# Editing a minibinder against a helix-turn-helix DNA binding domain protein

The target was a helix-turn-helix DNA binding domain protein.

Target sequence: MSDRILDTIAAPIRECWGPDSPYEHVAMRIIAALKANRIALVELPEPTEAVTMQDCAGSGKPFKPGTLSRDGEVAKCPACGTNRYVRDDGSIEPHQVPVAAVVAGGEDNHG

Starting binder sequence: SMSPKEFERKVEREGLSNMEIAKMGLRFLLEKAREKLRKKRSVSKKVRREFDRLARELKIQVDFAETDEDFEYALIILAAIIRLVKAA

Modelled complex:
Amino acid sequence: MSDRILDTIAAPIRECWGPDSPYEHVAMRIIAALKANRIALVELPEPTEAVTMQDCAGSGKPFKPGTLSRDGEVAKCPACGTNRYVRDDGSIEPHQVPVAAVVAGGEDNHG
Amino acid sequence: SMSPKEFERKVEREGLSNMEIAKMGLRFLLEKAREKLRKKRSVSKKVRREFDRLARELKIQVDFAETDEDFEYALIILAAIIRLVKAA
């Protein structure tokens, strides 16, 4: 069992609900399922003080080509690289990102 | 709202894929965080708005997650939500 994954999600759960909470079990189940699906969780950044949000530079920009979901509702933001709702004109809905998540999820300084 | 035992029974009953298990588990934990926040009585409007924004973001990230990076980001958002609720 990877201690990094355990610290990333299980520690906040333990701190929030206490050490006997069954929610740690659900977290471990998620991680086990992802590993079984060959999804590598190698670089989970520390969940720092993510209450600091800033506007994403990709807000209102055209979505990243080739990433539109099958239902046409979501695509990847060209700036932060995360899934966002897309307006009818193909623009990414205005959104904010945690500063740490921007660094972890593919840091690009695009204006 | 689902209990942890109901979560496990649904996994078994419906024969969920690993991807479906991961997504349902992320949604489950979000709902537990939401329930925890609702029970707190002195939560500022700023914190409630931040929770609602992160929760909406997590829902999008989970609903459309397919890649390693998608799930890594969803876990980051969920951890941020849980820490926000703990600190509230």

Nothing here was measured: every structure and every effect on binding is a prediction.

## The target's helices and the loop beside them

Step 1 combined Met19→Asn, Lys32→Glu and Glu72→Trp, which rendered the binder far less potent in the prediction. No reliable binding pose emerged. The binder's Lys32 had lain against target Trp17 and Tyr23, Glu72 against target Leu41 and Leu44, and Met19 had only grazed target Asn37. Charge reversal or added bulk could have been responsible. The starting design remained the running best.

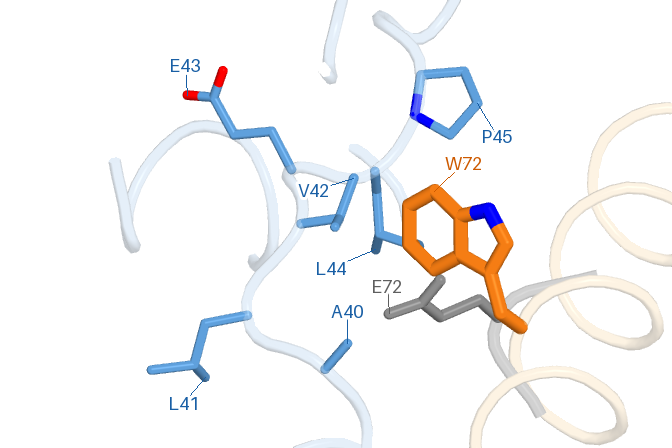
Glu72→Trp near target Leu41 and Leu44, with the old side chain gray, the new one orange and target residues blue. These views use one predicted model apiece and draw its polar contacts as dashes; the text goes by what most predictions agree on, which may be fewer bonds.

With Gly25→Tyr, Ala33→Gln and Ala65→Tyr in step 2, the binder was expected to bind much less strongly, and again had no dependable pose. Gly25 had sat close to target Val26 and Ile30, Ala33 against target Trp17, and Ala65 just within reach of target Asn83. Each edit enlarged a small residue, so crowding was a plausible cause.

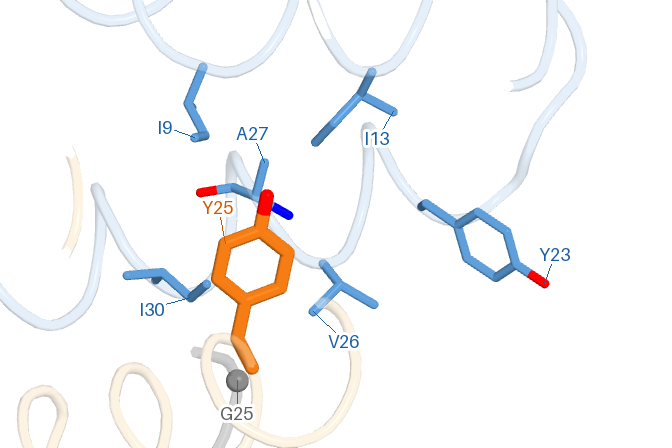
Gly25→Tyr near target Val26 and Ile30, with the variant laid onto the earlier design's pose.

Step 3 made Leu26→Tyr and Phe71→Tyr, and the variant was predicted to associate far less readily than the running best. Its placement was too uncertain to interpret. The original side chains had covered greasy target residues, Leu26 on Ile30 and Phe71 on Leu34 and Ile39. A hydroxyl buried there might have paid for shedding water without finding a partner.

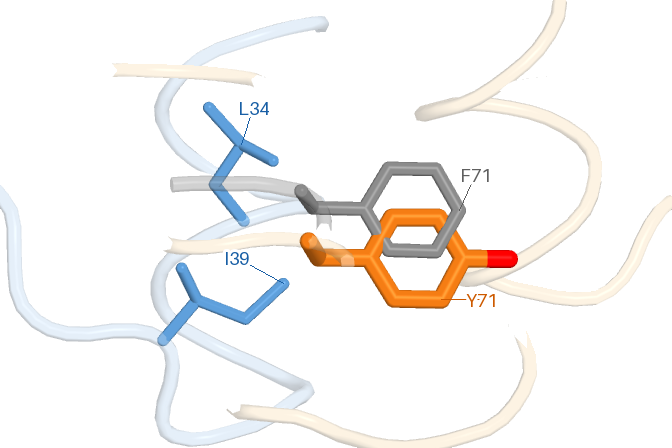
Phe71→Tyr beside target Leu34 and Ile39.

Step 4, with Glu8→Asp, Leu29→Ala and Lys36→Arg, was computed to fall far below the running best and gave no trustworthy pose. Leu29 had covered target Tyr23, Val26 and Ile30, a patch alanine could hardly fill. The milder edits also disturbed working residues: Glu8 had bonded to target His25 and Arg29, and Lys36 to the backbone of target Cys16.

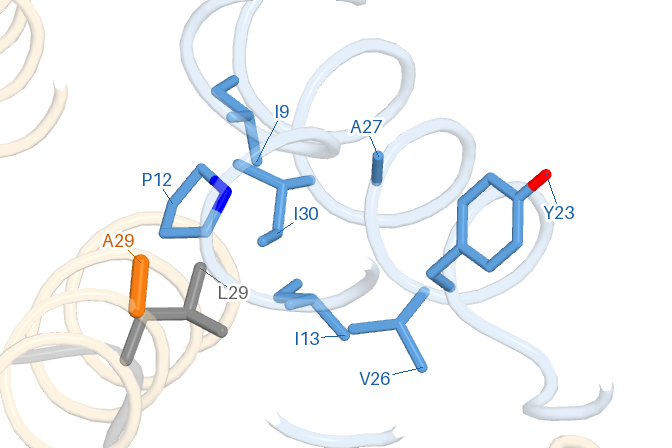
Leu29→Ala facing target Tyr23, Val26 and Ile30.

In predicted binding, step 5's Glu8→Tyr and Arg83→His were a large setback. Tyrosine could not reproduce Glu8's salt bridge to target Arg29, and histidine lacked the reach of Arg83, which had rested on target Pro12 and Pro47. Without a credible pose, these remained guesses, and none of the edits so far was kept.

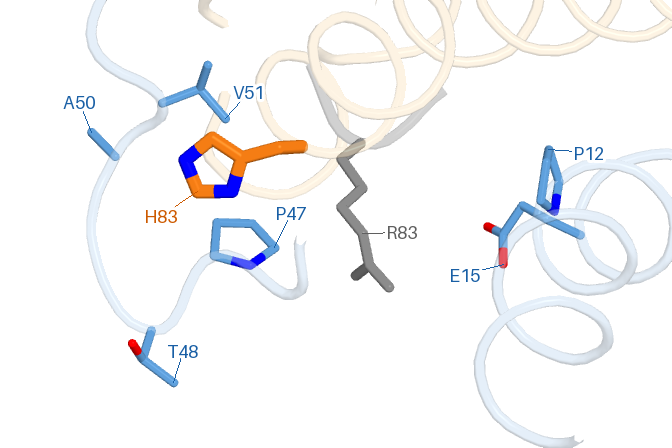
Arg83→His near target Pro12, Glu15 and Pro47.

## The target's strands and their neighboring loops

For modelled binding, Phe64→Tyr and Ala80→Met in step 6 were beneficial. Tyr64 preserved phenylalanine's packing on target Val74 and Asn83 and the backbone hydrogen bond to Asn83, while reaching target Ser69 and hydrogen bonding to target Asp71. This hydroxyl had a partner waiting. Met80 extended to target Val51 and Pro98, where alanine had made no lasting contact, and binder Arg56 settled on target Tyr85. Either edit could have supplied the gain, and both entered the running best.

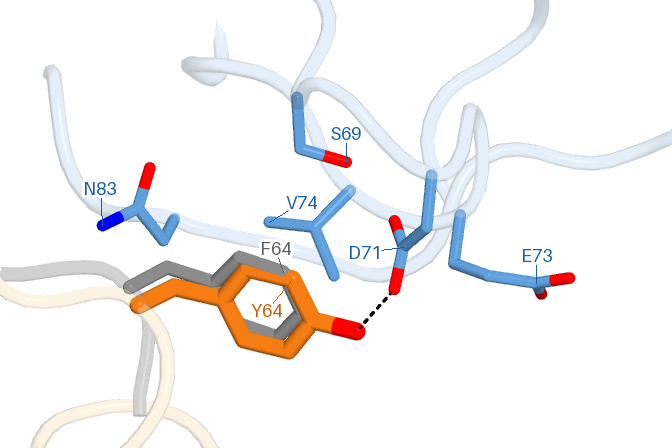
Phe64→Tyr among target Ser69, Asp71, Val74 and Asn83.

Step 7 introduced Asp68→Ile and Arg83→Tyr, which left the binder less potent in the model. In the running best, Arg83 had formed a salt bridge with target Glu15. Tyr83 made a neutral hydrogen bond instead and exchanged target Pro47 for Cys16. Ile68 gave up target Ala40 while reaching Leu34 and Asn37. The new packing apparently did not repay what was lost, and both edits were dropped.

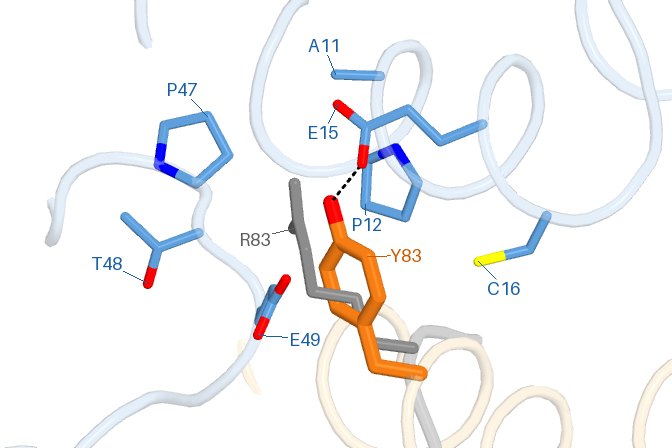
Arg83→Tyr near target Pro12, Glu15, Cys16 and Pro47.

Given Asp68→Ser, Asp70→Tyr and Leu78→Phe in step 8, the binder was predicted to bind much less strongly. Tyr70 lay against target Lys76 and Gly81, but aspartate's salt bridge to Lys76 was gone. Ser68 held target Ile39 and lost Ala40. Phe78 added target Ile13 to its contact with Ile9, yet binder Ile82 lost Ile13, suggesting that the ring had merely displaced a neighbor.

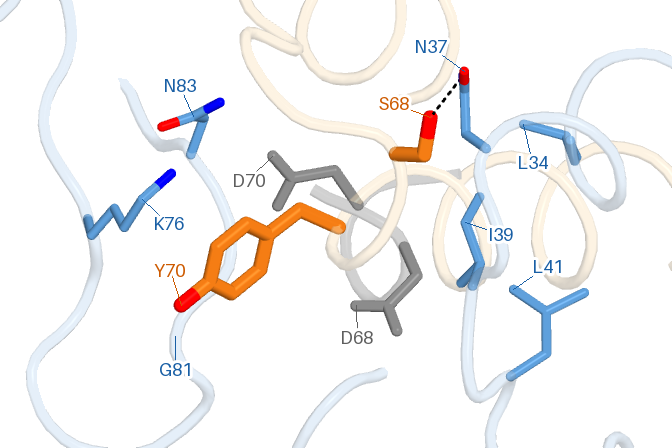
Asp68→Ser and Asp70→Tyr, with target Ile39, Lys76 and Gly81 nearby.

## The binder's helices and their seating on the target

The step 9 variant, carrying Ile21→Pro and Ile76→Val, was expected to associate far less readily than the running best. Ile21 had rested on target Ala33 and Ile76 on target Pro45, whereas their replacements only brushed target Ile30 and Pro98, respectively. The binder shifted, and its Pro4 left target Pro22 and Tyr23. Proline, which cannot donate a backbone hydrogen bond, may have distorted the second helix.

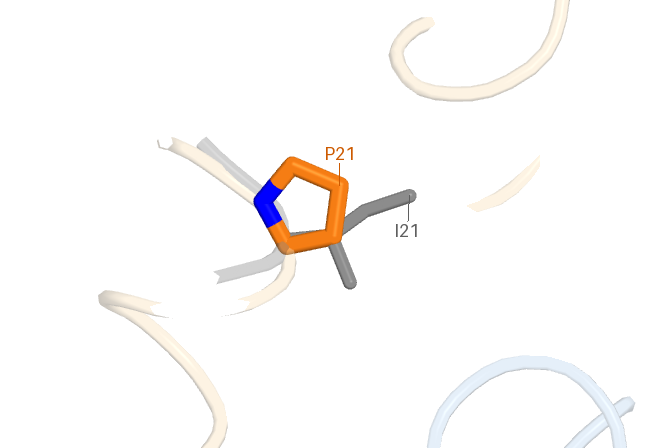
Ile21→Pro, with the old binder laid onto the new pose and no target residue close enough to draw.

Prediction placed step 10's Glu72→Ile and Arg83→Leu far below the running best. Glu72 had lain along target Leu41 and Leu44 while hydrogen bonding to the backbone of Val42. In the shifted complex, Ile72 touched only target Ile39. Leu83 found target Pro45 and kept Pro47, but lost Pro12 and the Glu15 salt bridge. Both sites seemed to suit a long side chain with a polar tip better than a purely greasy one.

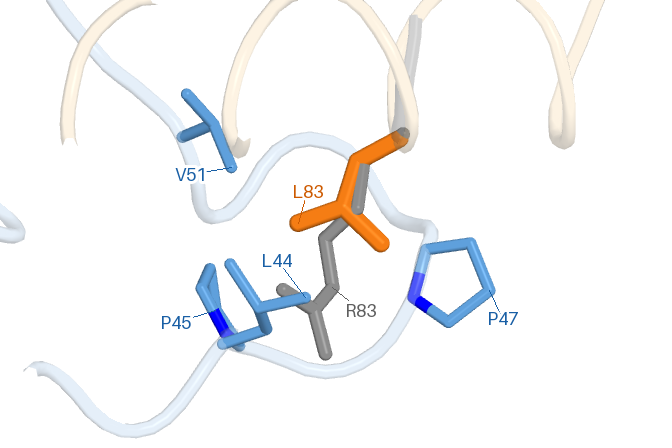
Arg83→Leu near target Pro45 and Pro47, with the old binder laid onto the new pose.

Step 11 brought Val11→Arg, Ala33→Glu and Phe71→Tyr, a major loss in computed binding. Arg11 put a positive charge next to target Arg29, where repulsion was likely. Glu33 lost alanine's light touch on target Trp17, and Tyr71 kept target Ile39 but not Leu34. The whole binder also moved, so no single edit could be blamed.

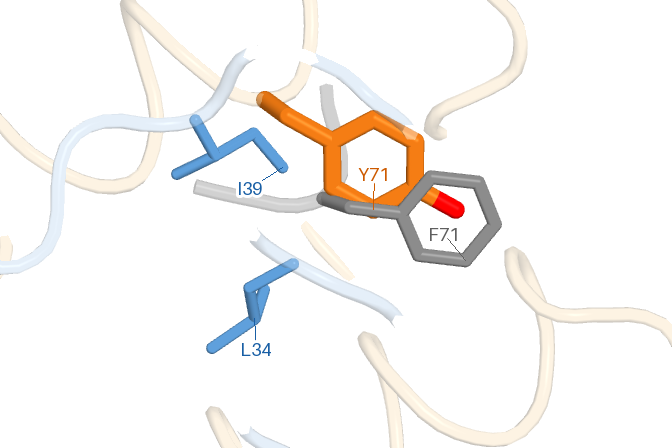
Phe71→Tyr with target Leu34 and Ile39.

Leu26→Pro, Phe28→Leu and Lys36→Tyr in step 12 were predicted to be detrimental. Pro26 no longer reached target Ile30, and Tyr36 retained none of lysine's hold on target Cys16 and Trp17. As the binder changed position, Leu28 met target Pro12 and Ile13 in place of Tyr23 and Val26. A proline within the helix and a lost aromatic ring could each have loosened this face. The step 6 design stayed the running best.

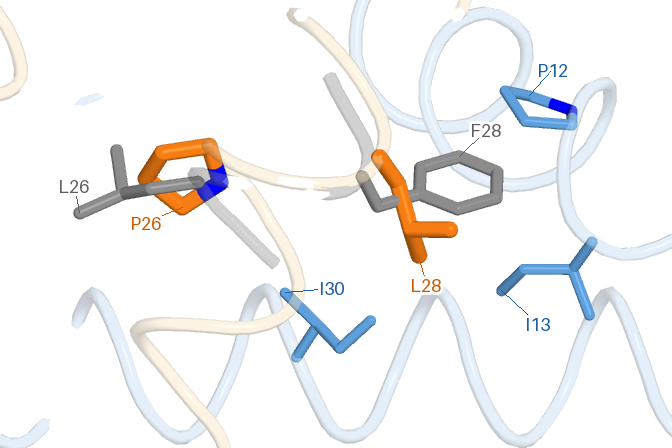
Phe28→Leu and Leu26→Pro with target Pro12, Ile13 and Ile30, the old binder laid onto the new pose.

## The target's Asn83 region and its hydrophobic helical face

Step 13's Tyr64→Asn and Thr67→Glu made the modelled binder much less potent. Asn64 still touched target Val74 and Asn83, but lost Ser69, the hydrogen bond to Asp71 and the backbone bond to Asn83. Asparagine was probably too short to span this site. Glu67 made no stable contact, though threonine had only skimmed target Ile39 and Lys76.

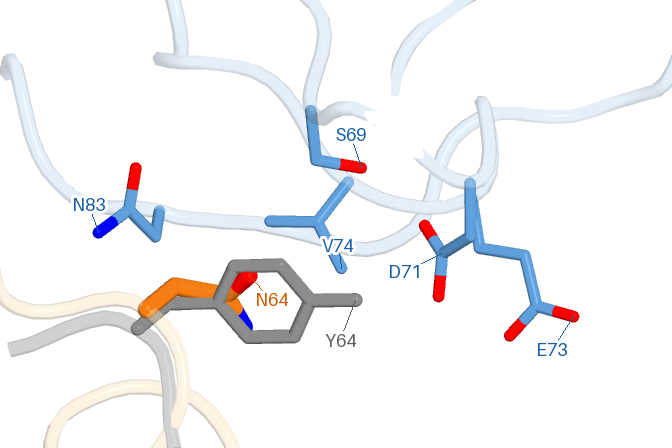
Tyr64→Asn near target Ser69, Asp71, Val74 and Asn83.

Edited with Ala22→Ile and Glu57→Asp in step 14, the binder was expected to bind more strongly. Ile22 covered target Ala33 as well as Leu34, plausibly filling space that alanine had left open. Asp57 maintained the salt bridge to target Arg84 on a shorter tether. Binder Ile60 also gained target Asn83, and Ile76 gained target Pro98. The edits were not separated, and both joined the running best.

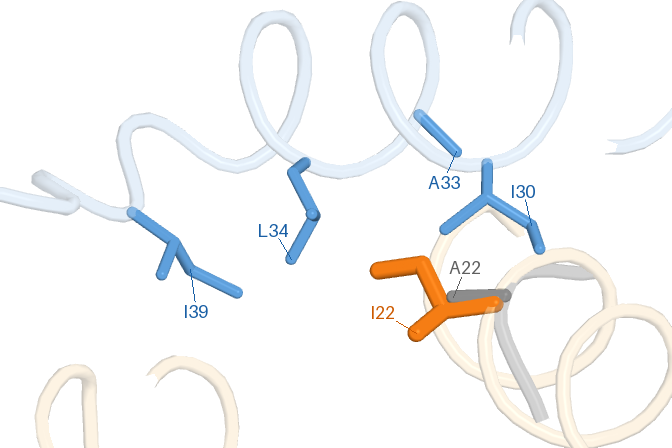
Ala22→Ile beside target Ile30, Ala33 and Leu34.

Step 15 tried Ile21→Thr, Tyr64→Gly and Glu72→Asp, and the variant was computed to associate far less readily than the running best. Thr21 kept the same target neighbors, Arg29 and Ala33. Gly64 offered only a backbone hydrogen bond to target Asn83, with all the ring's packing gone, and glycine also tends to weaken helices. Asp72 found a salt bridge with target Arg38 but lost Leu41 and the Val42 backbone bond. The new charge pair evidently could not rescue the combination.

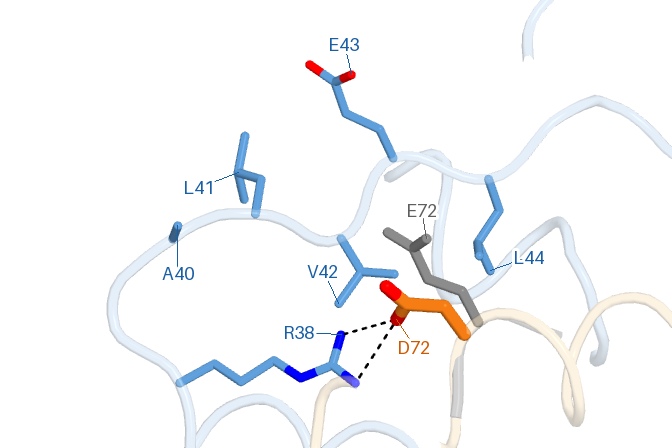
Glu72→Asp near target Arg38, Leu41, Val42 and Leu44.

Leu26→Phe, Gln61→Asn and Glu69→His in step 16 ranked above the running best in predicted binding. Phe26 stayed on target Ile30 with a broader hydrophobic face. Asn61 retained the hydrogen bond to the backbone of target Asn83 and now nestled against that residue too. Position 69 had no persistent target contact before or after. Elsewhere, binder Glu12 paired with target Arg29, and Leu75 traded target Ile9 for Ile31. All three edits were carried forward, their separate contributions unknown.

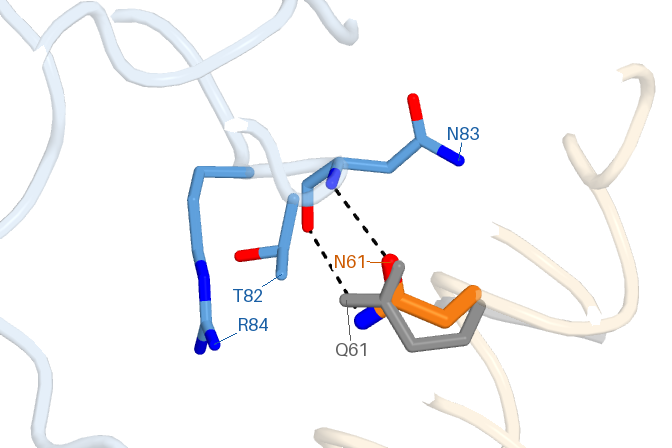
Gln61→Asn beside target Thr82, Asn83 and Arg84.

In step 17, Tyr64→Leu and Phe71→Tyr were a predicted decline from the running best. Leu64 kept target Val74 and Asn83 but, like asparagine and glycine, could not reach Ser69 or Asp71. Tyr71 stayed on target Leu34 and Ile39 with no hydrogen bond to show for its hydroxyl. Neither edit was kept.

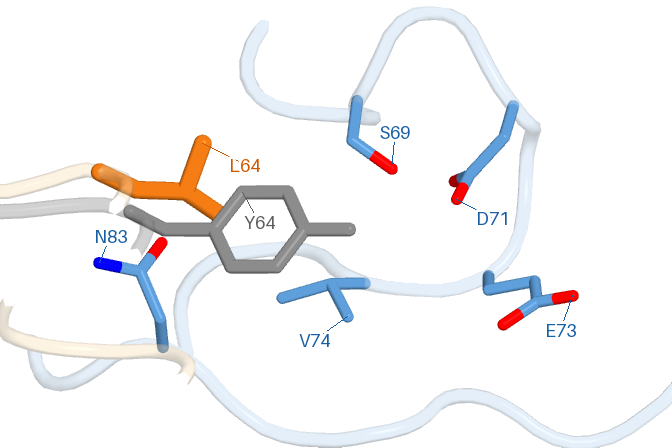
Tyr64→Leu among target Ser69, Asp71, Val74 and Asn83.

## The whole interface

The best design came from step 16 and carried Ala22→Ile, Leu26→Phe, Glu57→Asp, Gln61→Asn, Phe64→Tyr, Glu69→His and Ala80→Met. It was predicted to bind far better than the start, with a confidently modelled interface.

Final binder sequence: SMSPKEFERKVEREGLSNMEIIKMGFRFLLEKAREKLRKKRSVSKKVRREFDRLARDLKINVDYAETDHDFEYALIILAMIIRLVKAA

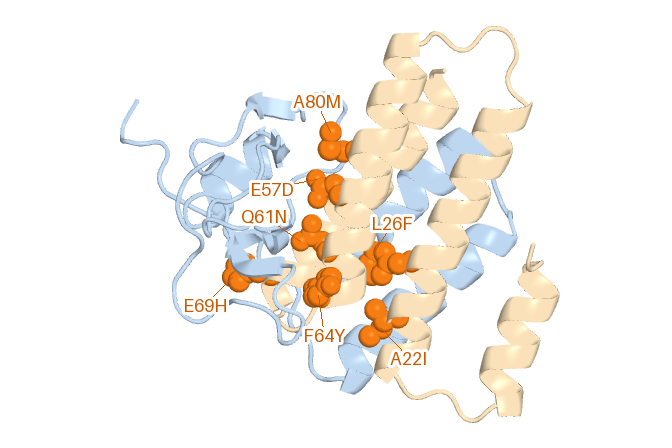
The final complex, with the target pale blue, the binder pale orange and side chains that differ from the start as orange spheres.

Since edits always came in groups, preferences at single positions were inferences. Against the target's helices, the predictions favored hydrophobic binder residues: Ile22 on Ala33 and Leu34, Phe26 on Ile30, Phe28 and Leu29 on Tyr23 and Val26, Phe71 on Leu34 and Ile39, and Ile82 around Ile13 and Trp17. By the strands, they favored Met80 against target Val51 and Pro98, Asn61 at the target's Asn83 backbone, and Tyr64, whose ring covered target Val74 while its hydroxyl reached Asp71.

Around that packing, the favored designs matched charges: binder Glu8 and Glu12 with target Arg29, Asp57 with target Arg84, Asp70 with target Lys76, and Arg83 with target Glu15. They also kept the long Glu72 along the target's Leu41 to Leu44 loop, and Lys32 and Lys36 over target Trp17.

The predictions argued against variants with proline in the second helix, bulk at 25 or 33, a positive charge facing target Arg29, a smaller residue at 64, replacements for Glu72 or Arg83, or tyrosine at 71. They favored added size where there was room for it, and a hydroxyl where the target offered it a partner.